The target is a carrier domain-containing protein from Pseudomonadota: MDVFNAISRIIVDVLDEDELVVTPTTTADDAEDWDSIAQIQIIDAIEKEFAIKFNLPEIEQLNQAKDVGSTVDLIKCKLDARK

The starting design is an 84-residue minibinder: SPRAELLARILALKAEVAEMLRVFPDSAKQQKLFHRFERSGNMLQEWLGEAPPQEVHELQPIFAALHALFERKKAEAYEERANQ

The two are predicted to dock like this:
């Protein structure tokens, strides 16, 4: 399962930025409207996409992630812990 | 209690968002924007309801960021209407 591609699609869909090219080094500063609303909605979409639930400490880790690559790593760790 | 206080603040924000949807009924831009706030407010309320007592304080900065953004977008919406 390609976690990066799924998260990239979610980001593009939530931000409504079809022209955004998402890479592991992409940050919120690279997008026009990656604000608090978008971040909450991205986390919600990730929960639904992967059928997982984040607790609040995990949500804070996601909010502190420096780039998309760090977000993907956090999701992979969560998915691996489920197994 | 910290949970009750934060819930009251989230509900107050949701009420303000609902008012913005009423005040700008014909603006597709503002409708889209404030419906996004409505959905985010609903998610915060859900996260608060699921949080064990020791985690409630972690939601406070998330709410504060959303509330600050809401206040900024509210001001912008009224400024745009005043300039039309």
């Amino acid at each position: 399962m390609d976690v990066f591609n799924a998260i990239s699609r979610i980001i593009v869909d939530v931000l409504d930025e079809d022209e955004l090219v998402v890479t592991p080094t992409t940050t919120a500063d690279d997008a026009e409207d990656w604000d608090s609303i978008a971040q909450i909605q991205i986390i919600d979409a990730i929960e639904k996409e992967f059928a997982i639930k984040f607790n609040l400490p995990e949500i804070e880790q996601l909010n502190q992630a420096k780039d998309v690559g760090s977000t993907v790593d956090l999701i992979k760790c969560k998915l691996d812990a489920r197994k | 209690s910290p949970r009750a206080e934060l819930l009251a603040r989230i509900l107050a924000l949701k009420a303000e968002v609902a008012e913005m949807l009423r005040v700008f009924p014909d603006s597709a831009k503002q409708q889209k924007l404030f419906h996004r706030f409505e959905r985010s407010g609903n998610m915060l309320q859900e996260w608060l309801g699921e949080a064990p007592p020791q985690e409630v304080h972690e939601l406070q900065p998330i709410f504060a960021a959303l509330h600050a953004l809401f206040e900024r977008k509210k001001a912008e919406a009224y400024e745009e209407r005043a300039n039309q």

The site is mostly helical. Target Ile37, Ile40, Ile43, Leu56, Pro57 and Ile59 form a hydrophobic surface, bordered by polar residues including Gln41, Asp44, Lys53 and Glu60. The binder covers it with its second and third helices and the loop between them. All structures and binding effects described here are computed predictions, and none has been measured.

Each design makes substitutions in the baseline, the best binder so far, and is compared with it.

## Design 1: positions 37 and 50

Phe37Ile with Glu50Gln ranks worse than the starting design. In the baseline, binder Phe37 rests against target Ile37, and binder Glu50 forms a salt bridge with target Lys53. The substitutions shrink a hydrophobic side chain and remove a charge. Either could matter, but the variant cannot be placed reliably on the target, so its contacts are unknown.

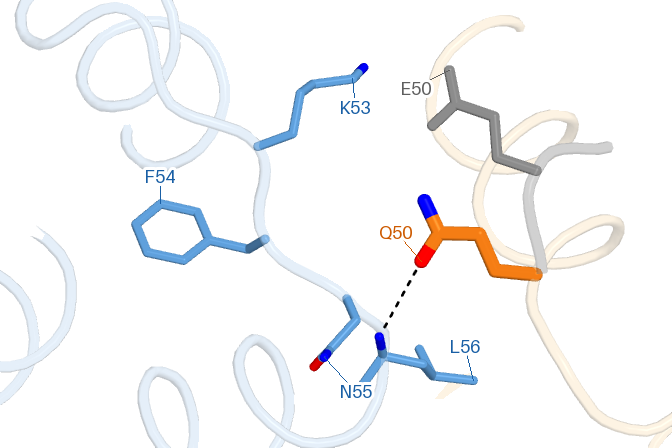
Glu50Gln near target Lys53 and Leu56, with the old side chain in gray, the new one in orange and target residues in blue. Only one of the repeated predictions is pictured each time, with dashes for its possible hydrogen bonds; the text goes by what most predictions agree on, which may be fewer bonds.

## Design 2: positions 30 and 47

Gln30His and Trp47Glu together weaken predicted binding. Binder Gln30 has no steady contact, whereas Trp47 lies across target Ile40, Ile43, Leu56 and Ile59. No dependable complex emerges. Putting a carboxylate against that hydrophobic cluster seems the likelier cause, though the two substitutions are not tested separately.

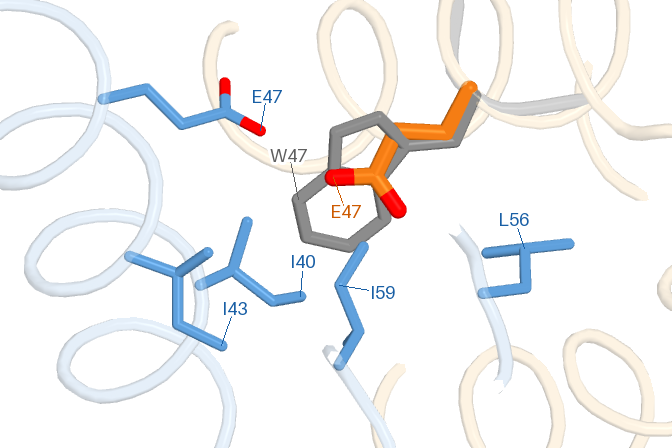
Trp47Glu laid onto the baseline pose, among target Ile40, Ile43, Leu56 and Ile59.

## Design 3: positions 50 and 62

Glu50Gln with Ile62Val ranks about the same, and the baseline stays. Binder Gln50 only grazes target Lys53, while Val62 keeps the contact with target Ile40. Elsewhere, binder Ala65 gains a backbone hydrogen bond to target Ser36, and binder Trp47 loses target Leu56. The salt bridge appears dispensable here, which points toward Phe37Ile as the problem in design 1.

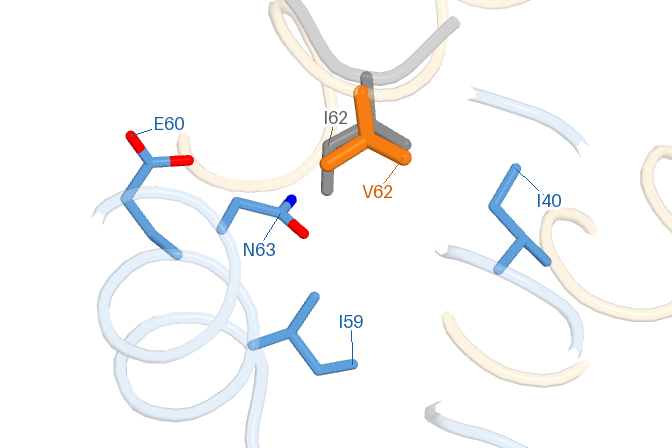
Ile62Val near target Ile40, Ile59, Glu60 and Asn63.

## Design 4: positions 33 and 62

Predicted binding is weaker with Leu33Ala and Ile62Asn. Binder Leu33 has only marginal contact with target Ile37, while binder Ile62 sits against target Ile40. The variant's placement is uncertain. Since valine is tolerated at 62, the polar amide of asparagine may be the poor fit, although trimming Leu33 could also contribute.

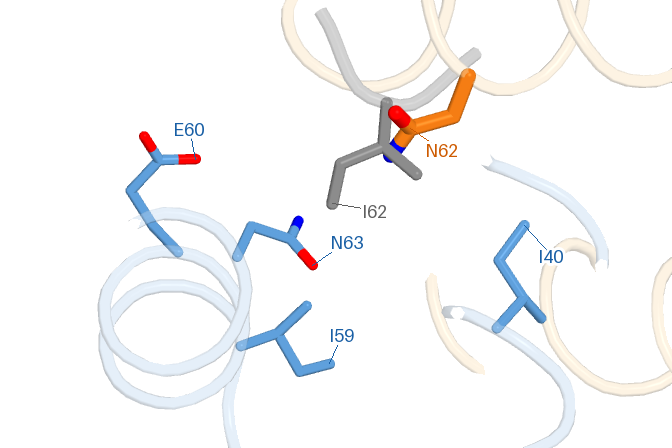
Ile62Asn near target Ile40, Ile59, Glu60 and Asn63.

## Design 5: positions 33 and 47

Leu33Ser with Trp47Leu ranks worse and yields no trustworthy bound structure. Leucine keeps binder position 47 hydrophobic, but probably cannot span the four target side chains that the indole ring reaches. Serine at 33 also removes nonpolar surface near target Ile37, so the loss cannot be assigned to either alone.

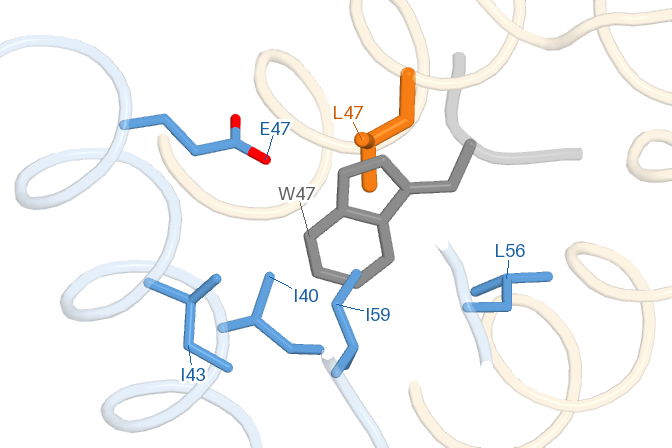
Trp47Leu among target Ile40, Ile43, Leu56 and Ile59.

## Design 6: positions 40 and 46

With Ser40Glu and Glu46Asp, predicted binding is weaker. The binder's small Ser40 fits against target Ile40, and its Glu46 pairs with target Lys53. The new contacts cannot be read with confidence. Glutamate may be too large and too charged for position 40, and the shorter aspartate may struggle to reach the lysine.

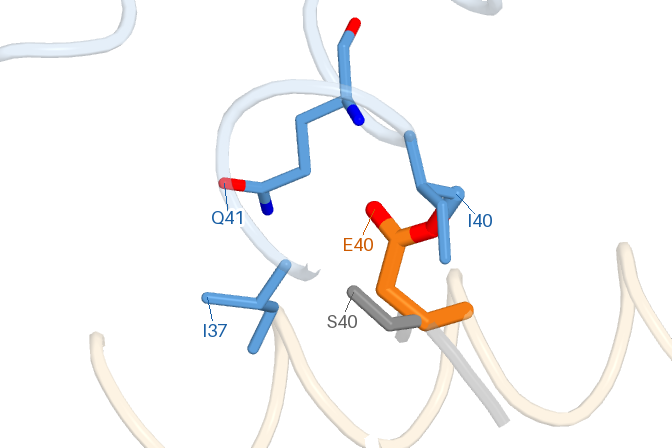
Ser40Glu beside target Ile37, Ile40 and Gln41.

## Design 7: positions 50 and 55

Glu50Trp with Glu55Asp ranks far better and becomes the baseline. Binder Trp50 lies against target Lys53 in place of the salt bridge, and Asp55 touches target Leu56 and Pro57, as the glutamate does.

Elsewhere, binder Ile62 gains contact with target Asn63, and binder Ala65 gains a backbone hydrogen bond to target Ser36. The salt bridge from binder Lys32 to target Asp16 is lost, as is the backbone hydrogen bond from binder Arg36 to target Gln41. A shorter acid may sit more comfortably beside the nonpolar leucine and proline, but the contacts do not clearly explain so large a gain.

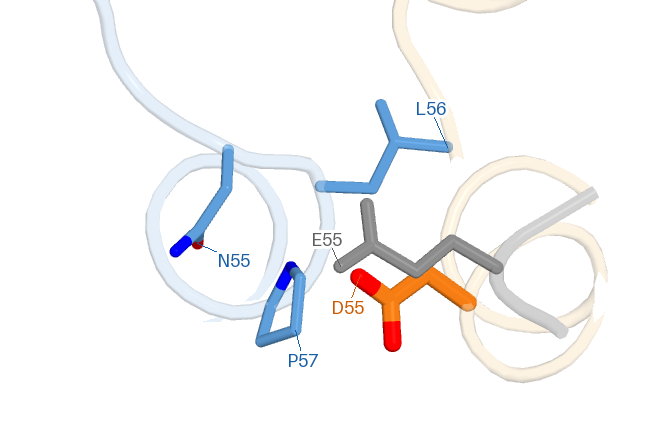
Glu55Asp beside target Asn55, Leu56 and Pro57.

## Design 8: positions 36 and 62

Arg36Gly and Ile62Ala make predicted binding far weaker. In the baseline, binder Arg36 leans on target Ile37 and hydrogen-bonds to Gln41, while binder Ile62 meets target Ile40, Ile59 and Asn63. The variant has no reliable pose. Both substitutions strip away contact surface, and glycine may also destabilize the second helix.

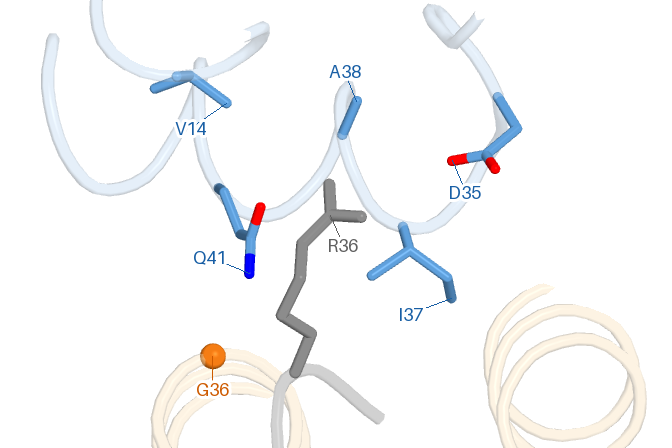
Arg36Gly near target Asp35, Ile37, Ala38 and Gln41.

## Design 9: positions 47 and 50

The design carrying Trp47Tyr and Trp50Gln ranks far worse. In this baseline, binder Trp47 covers its hydrophobic cluster and hydrogen-bonds to target Glu47, and binder Trp50 rests on target Lys53. The new arrangement is unresolved. Glutamine at 50 is tolerated in design 3, so suspicion falls mainly on the smaller, more polar ring at 47.

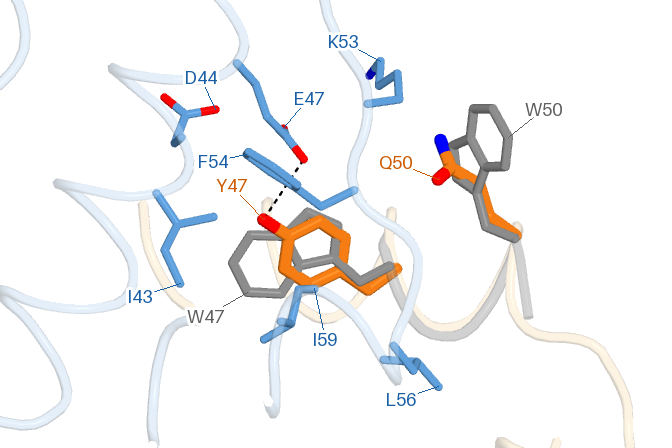
Trp47Tyr and Trp50Gln near target Ile43, Glu47, Lys53 and Leu56.

## Design 10: positions 50 and 58

Trp50Glu and Glu58Ile strengthen predicted binding, and both are carried forward. Binder Glu50 regains its salt bridge with target Lys53. Binder Ile58 keeps the contacts with target Leu56 and Pro57 and adds Glu60. Isoleucine plausibly suits the nonpolar pair while removing a negative charge near an acidic residue.

Binder Lys32 also recovers target Asp16, and binder Arg36 adds packing against target Gln41, while binder Ile62 and Leu69 lose some contacts. Neither substitution is isolated, but tryptophan at 50 is evidently not required for a high rank.

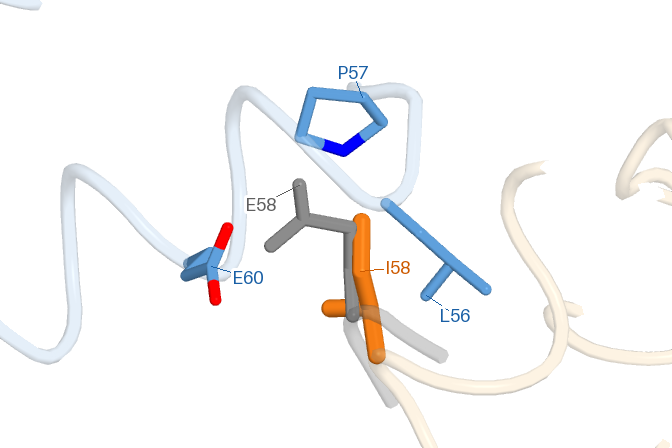
Glu58Ile beside target Leu56, Pro57 and Glu60.

## Design 11: position 66

Leu66Ile leaves predicted binding about the same and is not kept. Like leucine, isoleucine contacts target Ile37 and Ile40, and it adds Ser36, while binder Ala51 loses target Leu56. The position appears to accept either branching pattern in a hydrophobic side chain of this size.

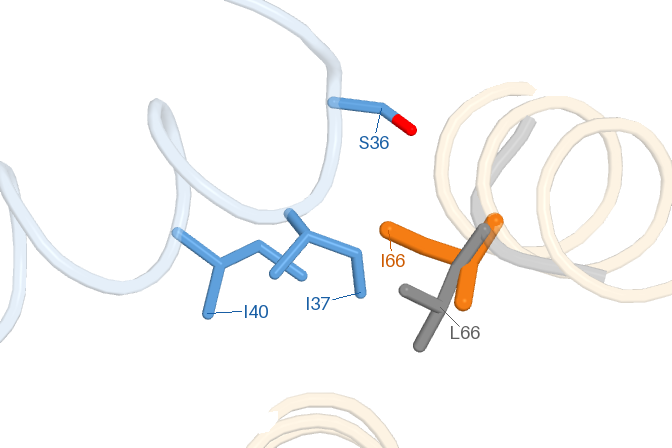
Leu66Ile beside target Ser36, Ile37 and Ile40.

## Design 12: position 65

Ala65Lys ranks about level with the baseline, which stays in place. Alanine and lysine alike only brush target Ser36. The added length and charge find no steady partner, suggesting that this position lies at the margin of the interface.

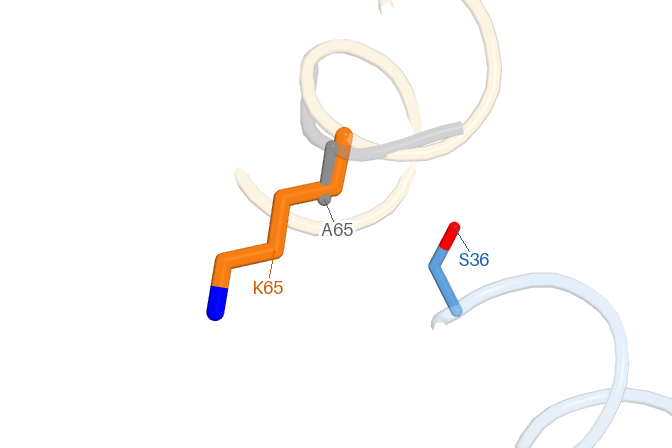
Ala65Lys near target Ser36.

## Design 13: positions 40 and 51

Ser40Asn with Ala51Lys ranks far worse. Binder Asn40 keeps target Ile40 and adds contact with target Ile37, including a hydrogen bond to its backbone. In the loop, binder Lys51 keeps target Leu56 and adds a salt bridge to target Glu47 and a hydrogen bond to the backbone of target Phe54.

However, binder Arg36 loses its packing against target Gln41, binder Glu46 its salt bridge to target Lys53, and binder Trp47 its contact with target Leu56. The larger side chains may make their new bonds at the expense of the surrounding fit.

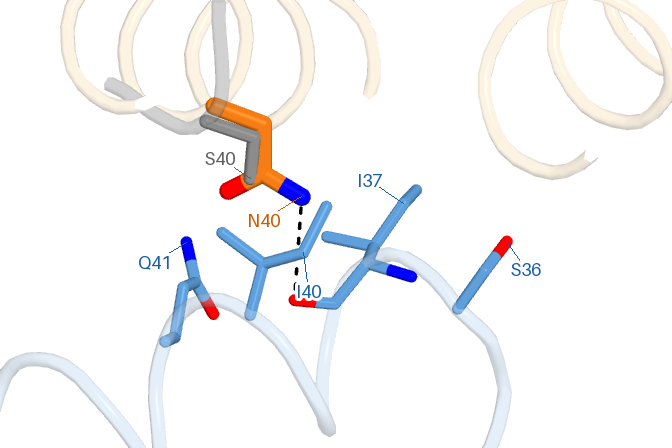
Ser40Asn near target Ser36, Ile37, Ile40 and Gln41.

## Design 14: positions 36 and 51

Predicted binding is far weaker with Arg36Trp and Ala51Phe, and the complex cannot be modelled with confidence. Tryptophan may be unable to reproduce the arginine's hydrogen bond to target Gln41. Phenylalanine may crowd the spot where binder Ala51 meets target Leu56. Either could account for the loss.

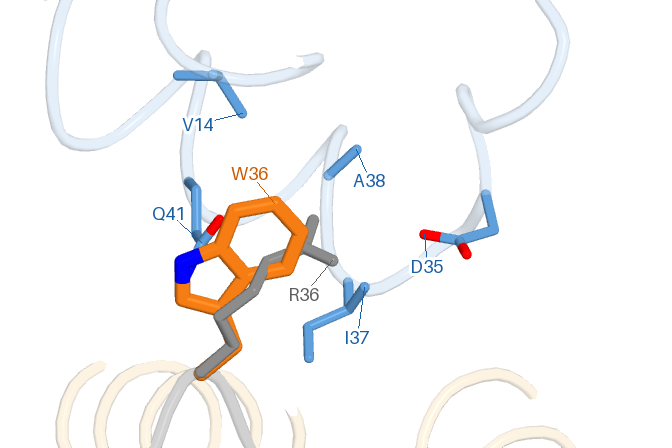
Arg36Trp laid onto the baseline pose, near target Ile37, Ala38 and Gln41.

## Design 15: positions 47 and 58

Trp47Phe combined with Ile58Met ranks far worse, leaving no dependable view of the interface. Phenylalanine offers less ring surface than tryptophan to target Ile40, Ile43, Leu56 and Ile59. Methionine puts a more flexible chain beside target Leu56, Pro57 and Glu60. The result fits a need for the full indole at 47, though methionine may share the blame.

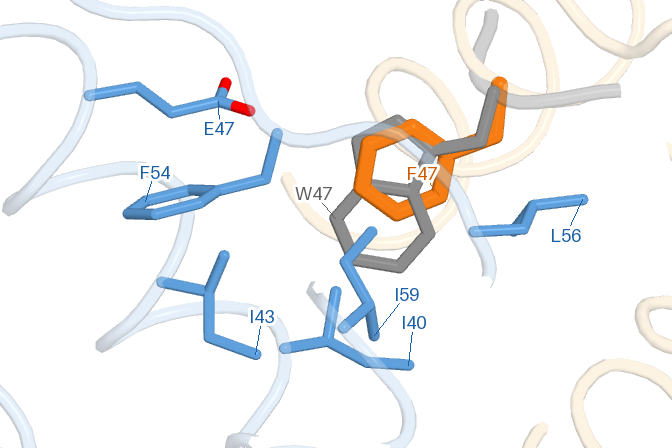
Trp47Phe among target Ile40, Ile43, Leu56 and Ile59.

## Design 16: position 39

Arg39Phe ranks better and becomes the baseline. The arginine scarcely reaches target Gln41, whereas phenylalanine lies against both Gln41 and Asp44. As the only substitution, it earns the credit. The flat ring probably covers the carbon portions of these polar side chains, extending the interface at its rim.

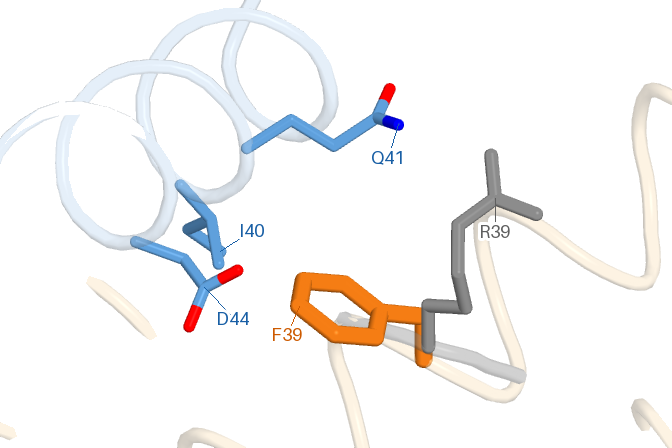
Arg39Phe beside target Ile40, Gln41 and Asp44.

## Design 17: position 59

Leu59Phe makes predicted binding far weaker. Binder Leu59 sits against target Leu56, but phenylalanine hardly contacts it, and binder Trp47 and Asp55 lose it too. The bulkier ring seems to disrupt the whole group of side chains that surrounds this target leucine.

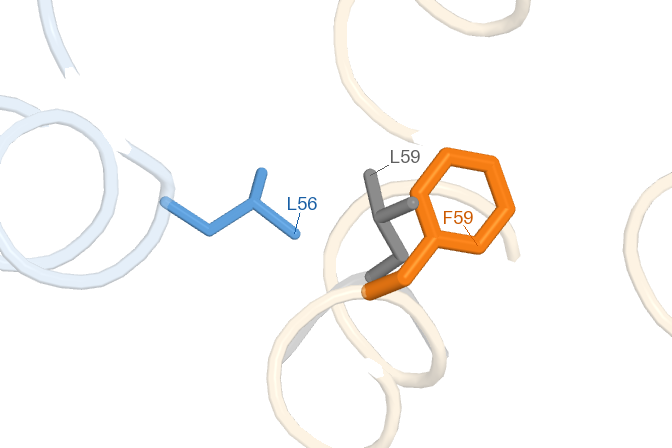
Leu59Phe near target Leu56.

## Design 18: positions 55 and 59

With Asp55Tyr and Leu59His, the design ranks far worse. Binder Tyr55 keeps target Pro57 but loses Leu56. Binder His59 still touches that leucine, while binder Trp47 does not. As in design 17, a ring at 59 may distort the local fit, although the tyrosine could contribute.

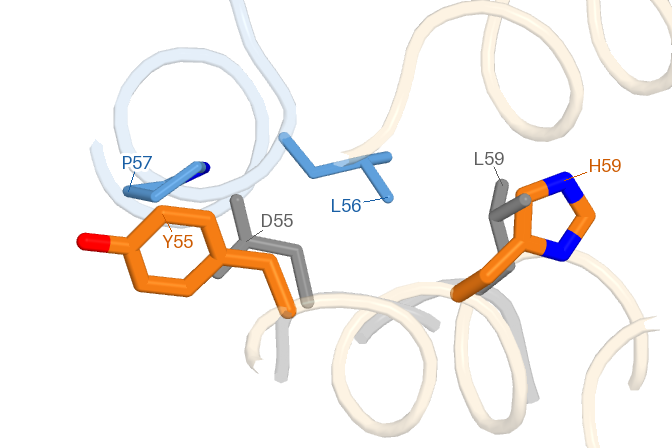
Asp55Tyr and Leu59His near target Leu56 and Pro57.

## The best design

Design 16 is the best overall: SPRAELLARILALKAEVAEMLRVFPDSAKQQKLFHRFEFSGNMLQEWLGEAPPQDVHILQPIFAALHALFERKKAEAYEERANQ

It ranks far better than the start, and its interface is predicted with confidence. It carries Arg39Phe, Glu55Asp and Glu58Ile, with position 50 back at glutamate.

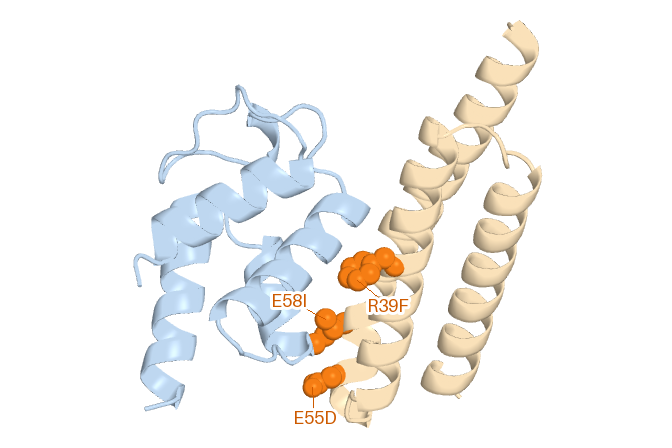
The final complex, with the target in pale blue, the binder in pale orange, and the side chains from Arg39Phe, Glu55Asp and Glu58Ile as orange spheres.

## What this target wants

The predictions favor closely fitted hydrophobic cover for target Ile37, Ile40 and Leu56. Binder Trp47 spans the latter two, and every design replacing it ranks worse, though always alongside another substitution. Binder Phe37, Met43, Leu44, Leu66 and Leu69 cover the two isoleucines, with isoleucine also accepted at 66. Around target Leu56 and Pro57, the favored binder set is Asp55, Ile58 and Leu59.

At the polar rim, the predictions favor binder Arg36 for its hydrogen bond to target Gln41, and phenylalanine at 39 over target Gln41 and Asp44. Binder Glu46 and Glu50 pair with target Lys53, although position 50 appears permissive.

The clearest things to avoid are rings at binder position 59 and smaller side chains at 47. Paired substitutions also argue, less firmly, for keeping 40 and 51 small and 62 branched and hydrophobic. Added hydrogen bonds and salt bridges are not favored when they come at the cost of the existing fit.